# Antibody variants against a bacterial putative MbtH-like protein

The target is a putative MbtH-like protein from bacteria: MSTREHTAGPRVQVVVNHEEQYSIWPADREPPAGWTPVGVAGPEEECLDWIEAHWTDLRPLSLRRAMGAERVAAP

The starting antibody Fv, numbered sequentially along each chain, is: VH: EVQLVQSGAEVKKPGSSVKVSCKASGGNFRDDAISWVRQAPGQGLEWMGGIDLVLGTTNYAQKFQGRVTITADESTSTAYMELSSLRSEDTAVYYCARAEFQGIGEYSWGQGTLVTVSS VL: NFMLTQPHSVSESPGKTVTISCTRSSGSITDSTVYWYQQRPGSAPTTVIYRNSRRASGVPDRFSGSIDSSSNSASLTISGLKTEDEADYYCQSKDSSVRELVFGGGTKLTVL

Backbone model:
Amino acid sequence: MSTREHTAGPRVQVVVNHEEQYSIWPADREPPAGWTPVGVAGPEEECLDWIEAHWTDLRPLSLRRAMGAERVAAP
Amino acid sequence: EVQLVQSGAEVKKPGSSVKVSCKASGGNFRDDAISWVRQAPGQGLEWMGGIDLVLGTTNYAQKFQGRVTITADESTSTAYMELSSLRSEDTAVYYCARAEFQGIGEYSWGQGTLVTVSS
Amino acid sequence: NFMLTQPHSVSESPGKTVTISCTRSSGSITDSTVYWYQQRPGSAPTTVIYRNSRRASGVPDRFSGSIDSSSNSASLTISGLKTEDEADYYCQSKDSSVRELVFGGGTKLTVL
């Protein structure tokens, strides 16, 4: 069996903004201004799977509030 | 259903610049990342750079750093790629491609824009 | 940066199965997701496979994508080959450290 597995620390991390939108960012760098780590990091596919499972209302938070449908969140 | 429509073919002289547009319809443009990819005659696909509208960042391939500028106008759902200091080697078909929802969704391609650099 | 290596060409008869490989030169193929694009002569590319193994809308289930971490490669498999499958096929991944897309060199599929 021949393998070229190159395992290192997490490649990407999941980040979130104030509109509750998600993205991925290199795990070894600070997120851009306005973005905060959610605490999930790993191969890109795993991070995208996490986003797909957790970002279920794609509307930005400000739009949700403007439509009178405010999500129940801890104040 | 996302559709990407690019601006028409252009013929340019060496040393000039070209700006290609890519208008998206369908979907939510603000949730997208737009890449620009070119293909010289008889050759493969070459990534030039892209803009991530959610993160608000741009990235360029090292080969094109300093010559390419990628921008977007959210009000018209249009992305732009400007390539300066054109040379004959820049003759190619230029494609925009869109990754919906940060790559969770499908990837769509524009029809391509032929740019010919000729004296 | 890494490279994605594809065979220059493959050929197979109608009704048969072909597999096109896409081998990553450094780092792990599992670090980023792999896309597959089809480009018929004179046409723009179209997406066949996204996120390693998901078929794009309208793509027949005879197209499949897979990842083999032991050989550090991705594969596009086309079963029940039809003459309309004759095209160039490109794999693509992302170098997450520099946030750049990386394309394979492309494979010309001939259906004989």

All structures and outcomes here are computed predictions, untested by experiment.

## Trial 1

Heavy I104->T is paired with light T33->F. Heavy I104 rests against target I51 and E52, while light T33 hydrogen-bonds to target E44 and touches E45.

The pair is expected to hurt greatly. No reliable pose emerges, so contacts cannot explain why, and neither change can be blamed alone.

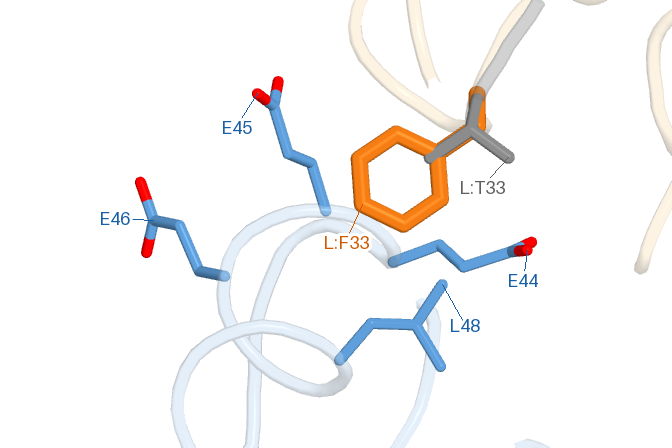
Light T33->F, overlaid on the earlier pose near target E44, E45, E46 and L48, with the old side chain gray, the new orange and the target blue. These views use one predicted model apiece and draw its polar contacts as dashes; only those that persist from model to model count as bonds in the text.

## Trial 2

Again from the start, heavy I104->T now accompanies heavy Q102->F, which replaces a hydrogen-bond partner of target S23.

This too is expected to hurt badly, and the antibody cannot be placed with confidence. Phenylalanine lacks glutamine's hydrogen-bonding amide and threonine offers less nonpolar surface than isoleucine, so either could contribute.

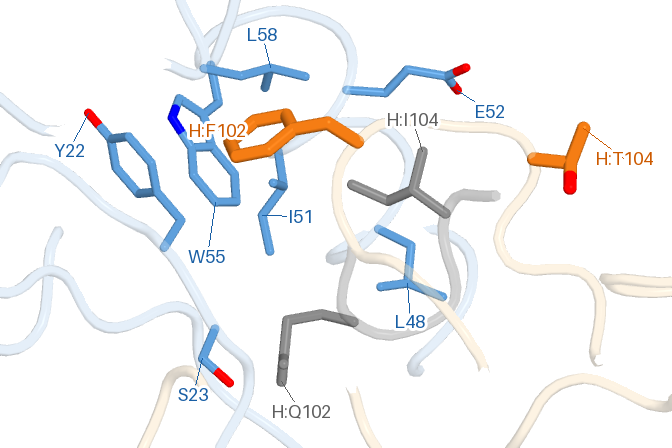
Heavy Q102->F and I104->T, overlaid on the earlier pose near target S23, I51 and E52.

## Trial 3

Light S96->Y enlarges a CDR-L3 residue that only grazes target V12, P26 and R29.

The change is expected to help and enters the running best. The tyrosine lies against target V12, I24 and E44 and hydrogen-bonds to E44. That glutamate also gains a backbone hydrogen bond with light T33 and loses its bond to light S32. Tyrosine probably suits this site because its ring covers nonpolar surface while its hydroxyl remains available for polar partners.

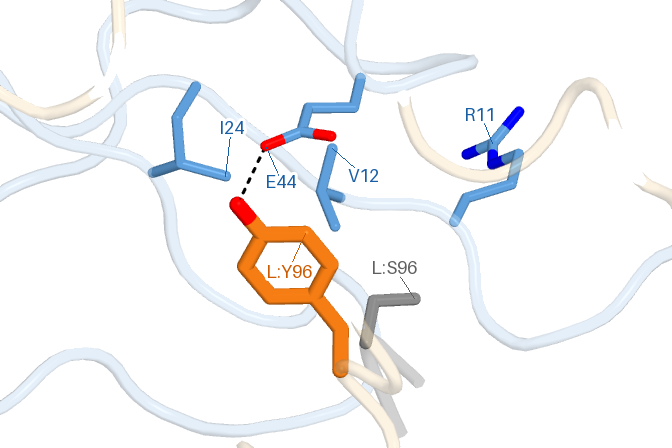
Light S96->Y beside target R11, V12, I24 and E44.

## Trial 4

Heavy D31->L and D52->E alter aspartates that brush target Q21 and S23, respectively.

Together they are expected to help greatly, and both are carried forward. Heavy L31 meets target W55, while heavy E52 has no lasting target contact. Light Y96 gains contact with target P26, and light K94 loses its salt bridge to target E44. Leucine against tryptophan is a plausible hydrophobic gain, though the changes are not tested separately.

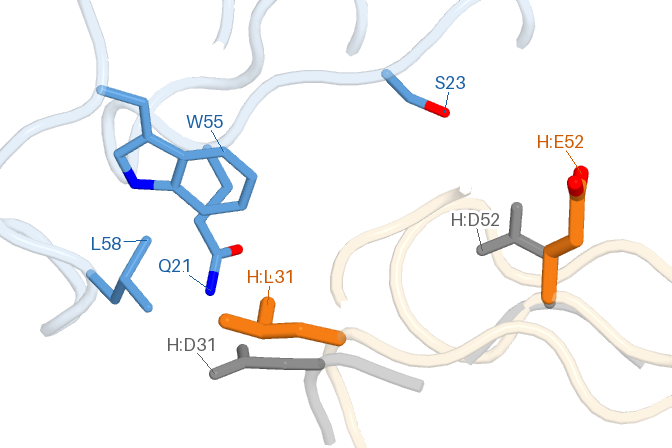
Heavy D31->L and D52->E with target Q21, S23, W55 and L58.

## Trial 5

Heavy L55->G and I104->V both shorten side chains. Heavy L55 nestles among target S23, W25, P32 and W35, and heavy I104 meets target I51 and E52.

The combination is expected to hurt severely. Valine keeps the same partners, but glycine makes no stable contact, and heavy T57 loses target W25. Uncovering the tryptophans seems the likelier cost, although valine may add to it.

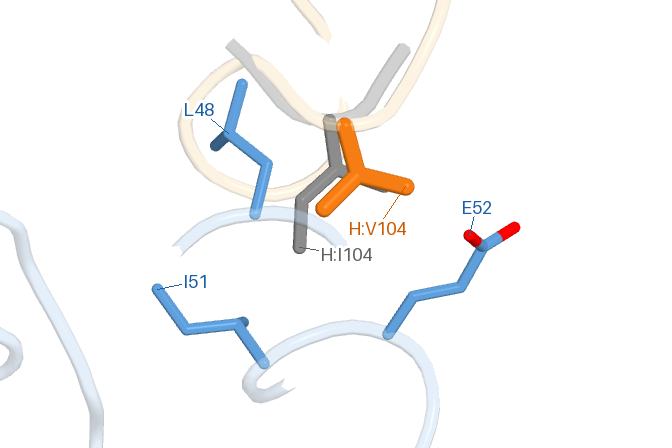
Heavy I104->V beside target L48, I51 and E52.

## Trial 6

Light N52->R puts a positive charge on a CDR-L2 residue that skims target E45.

It is expected to make little difference and is not kept. The arginine leans on target E45 without forming a salt bridge, while light R54 loses its own bridge to that residue. Light T33 trades a hydrogen bond to target E44 for one to E45. The gains and losses may simply cancel.

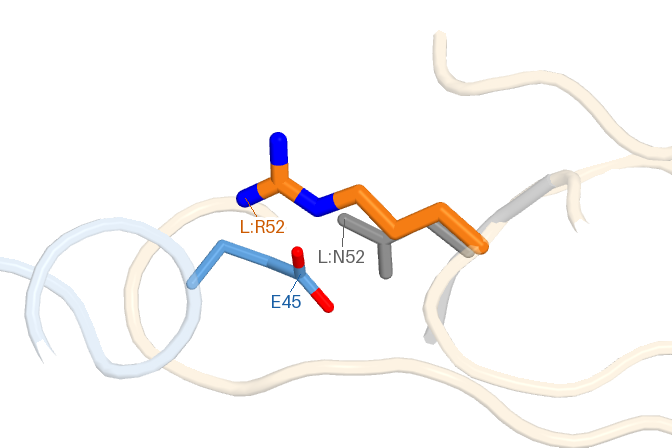
Light N52->R next to target E45.

## Trial 7

Heavy Q102->S shortens the CDR-H3 side chain that hydrogen-bonds to target S23.

By itself, this is expected to hurt greatly. There is no trustworthy pose to inspect, but serine may be too short to bridge the gap that glutamine spans.

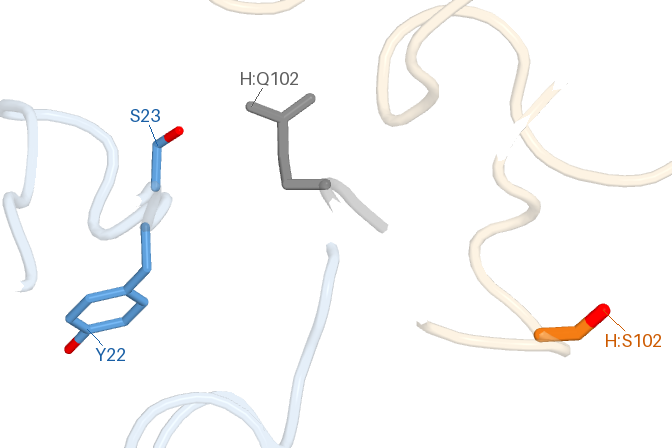
Heavy Q102->S, overlaid on the earlier pose near target Y22 and S23.

## Trial 8

Light S32->G comes with the reversal light Y96->S. Light S32 only grazes target E44, whereas light Y96 covers target V12, I24 and P26, hydrogen-bonds to E44 and makes a backbone hydrogen bond to R29.

These changes are expected to hurt. Light S96 still bonds to target E44, but the ring's packing is gone, as is light T33's backbone bond to that glutamate. Read with trial 3, this suggests that tyrosine's value lies largely in its ring.

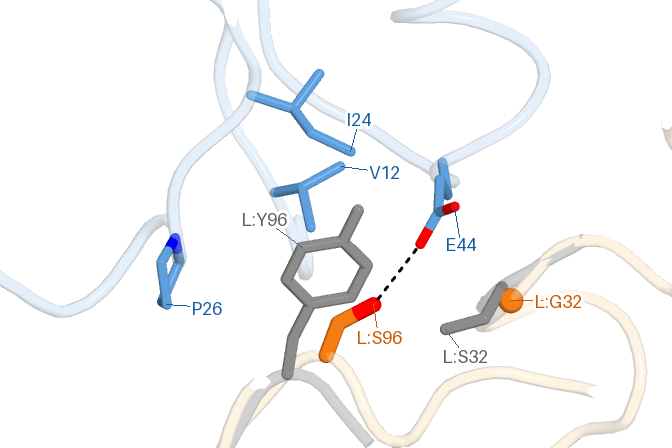
Light Y96->S and S32->G with target V12, I24, P26 and E44.

## Trial 9

The changes are light T33->N and N52->D. Light T33 hydrogen-bonds to target E44 and presses against E44 and E45, while light N52 hardly reaches target E45.

They are expected to hurt substantially. The antibody shifts, light N33 bonds to target E45 instead, and light D52 has no steady partner. Losing the hold on target E44 and bringing a negative charge near an acidic helix are both plausible causes.

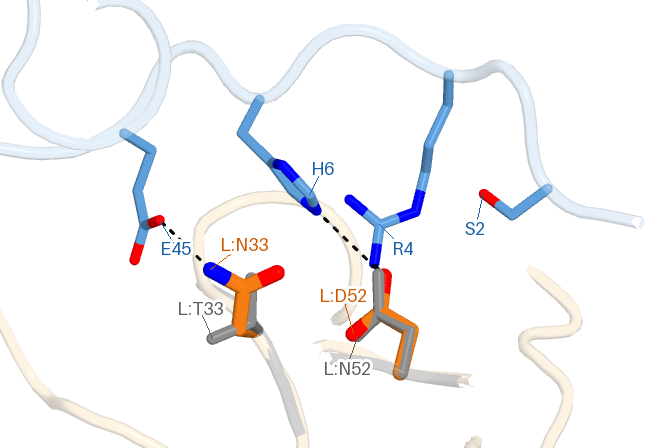
Light T33->N and N52->D near target S2, R4, H6 and E45, with the old binder overlaid on the new pose.

## Trial 10

Heavy L55->I is combined with light Y96->K. The leucine covers the patch around target W25 and W35, and the tyrosine covers target V12, I24, P26 and E44.

The pairing is expected to hurt sharply. The antibody adopts a different pose, with heavy I55 on target P10, I24 and P26 and light K96 salt-bridged to target D49. These contacts apparently cannot replace the original fit.

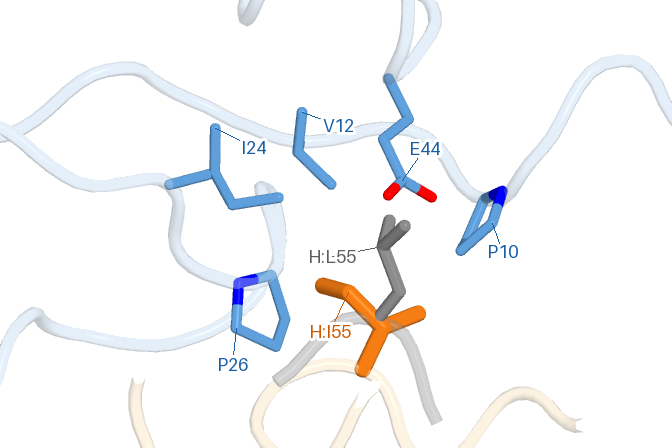
Heavy L55->I near target P10, I24 and P26, with the old binder overlaid on the new pose.

## Trial 11

Light R51->H replaces an arginine that lies along target L48 and forms salt bridges with target E45, D49 and E52.

This single change is expected to hurt greatly. In a shifted pose, histidine still touches target L48 and hydrogen-bonds to D49, but the arginine's salt bridges vanish. Shorter and mostly neutral, histidine is probably a poor match for this acidic cluster.

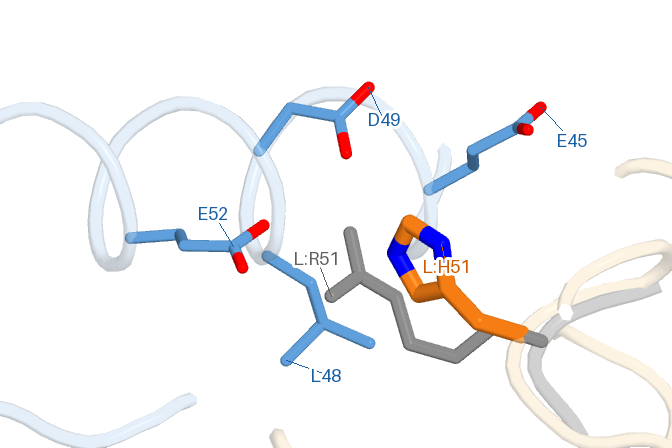
Light R51->H with target E45, L48, D49 and E52.

## Trial 12

Heavy T57->I alters a residue resting on target W25, and heavy Y107->P alters one without lasting target contact.

The two are expected to help, and both join the running best. Heavy I57 only brushes target W25, and heavy P107 has no steady partner. Light R99 gains a hydrogen bond to the backbone of target I24, while it and light Y96 lose packing against target P26. The contacts do not clearly explain the gain, though proline might stiffen CDR-H3.

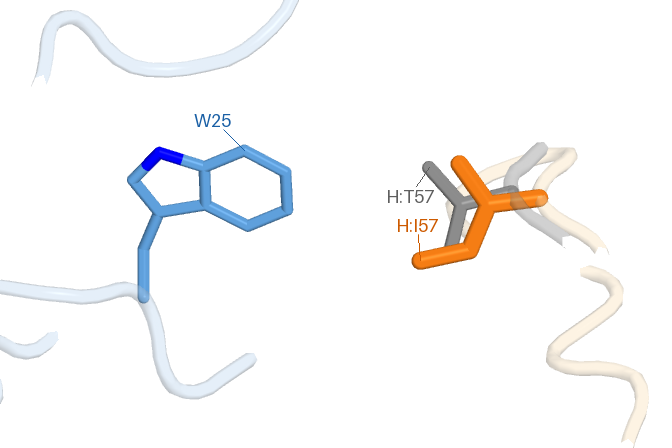
Heavy T57->I beside target W25.

## Trial 13

Heavy Q102->G and light T33->P replace hydrogen-bond partners of target S23 and E44, respectively.

Making both changes is expected to hurt badly. Glycine merely grazes target L48, and proline touches target E44 and E45 without hydrogen-bonding to them. Proline has neither a hydroxyl nor a backbone NH, and a restored bond from light S32 to target E44 seems insufficient to offset the combined losses.

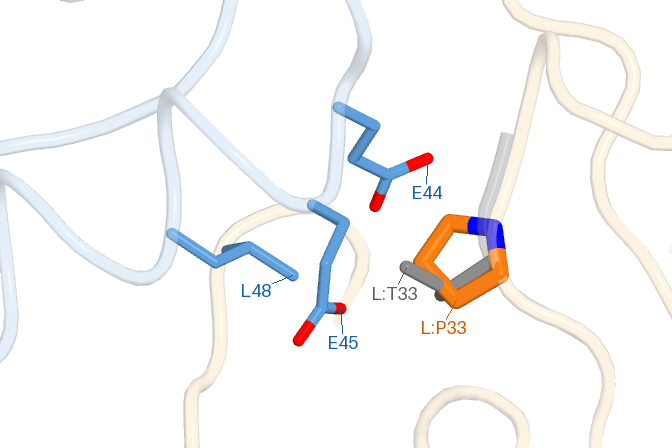
Light T33->P beside target E44, E45 and L48.

## Trial 14

Light R51->Y is tried with light S97->G. The arginine pairs with target E45, D49 and E52, and the serine makes a backbone hydrogen bond to target R29.

This is expected to hurt severely. The pose moves, taking light Y51 to target W25 and P32 and leaving light G97 faintly touching target E19, P60 and S62. Light R54 also loses its bridges to target E45 and D49. As in trial 11, removing the charge may loosen the hold on the helix.

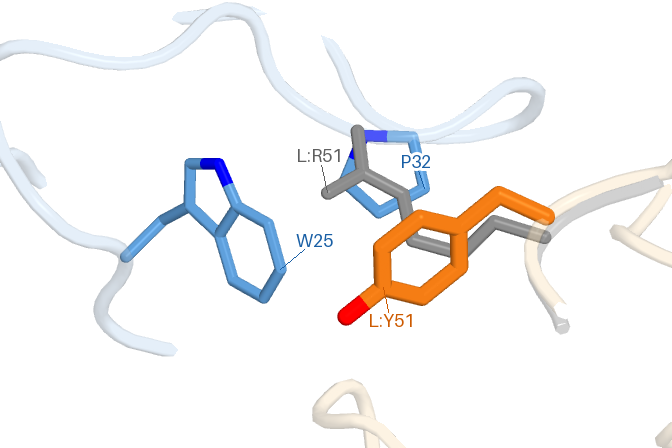
Light R51->Y near target W25 and P32, with the old binder overlaid on the new pose.

## Trial 15

Light R51->Y now accompanies light Y96->S, replacing the arginine on the target's acidic helix and the ring against target V12, I24 and E44.

These changes are expected to hurt greatly, and no dependable pose results. Earlier trials suggest that both positions matter, but their shares cannot be separated here.

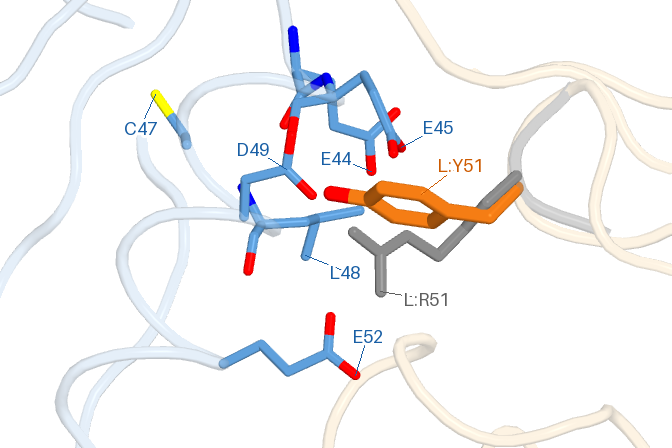
Light R51->Y, overlaid on the earlier pose near target E45, L48, D49 and E52.

## What this target wants from a binder

The overall best comes from trial 12 and is predicted to be far better than the start. It carries light S96->Y and heavy D31->L, D52->E, T57->I and Y107->P.

Its sequence is: VH: EVQLVQSGAEVKKPGSSVKVSCKASGGNFRLDAISWVRQAPGQGLEWMGGIELVLGITNYAQKFQGRVTITADESTSTAYMELSSLRSEDTAVYYCARAEFQGIGEPSWGQGTLVTVSS VL: NFMLTQPHSVSESPGKTVTISCTRSSGSITDSTVYWYQQRPGSAPTTVIYRNSRRASGVPDRFSGSIDSSSNSASLTISGLKTEDEADYYCQSKDYSVRELVFGGGTKLTVL

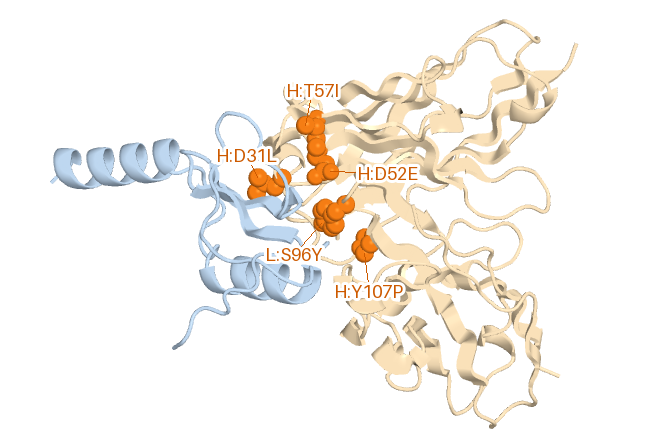
The final complex, with the target pale blue, the binder pale orange and side chains that differ from the start as orange spheres.

The predictions favor long, positive side chains at light R51 and R54, facing target E45, D49 and E52, while another arginine at light 52 brings no clear benefit. They also favor well-placed hydrogen bonds, from light T33 and the backbone of light D31 to target E44, and from heavy Q102 to target S23.

Around these polar contacts, the favored design covers nonpolar surface. Light Y96 lays an aromatic ring on target V12 and I24, heavy V54 and L55 meet target W35, heavy L31 and F101 cover the patch at target W55 and L58, and heavy I104 rests on target I51.

The predictions argue most directly against removing the arginine at light 51, shortening heavy Q102 or giving up the ring at light 96. Replacing light T33, heavy L55 or heavy I104, or adding an acid near the target's acidic helix, also looks unfavorable, though that evidence comes only from paired changes.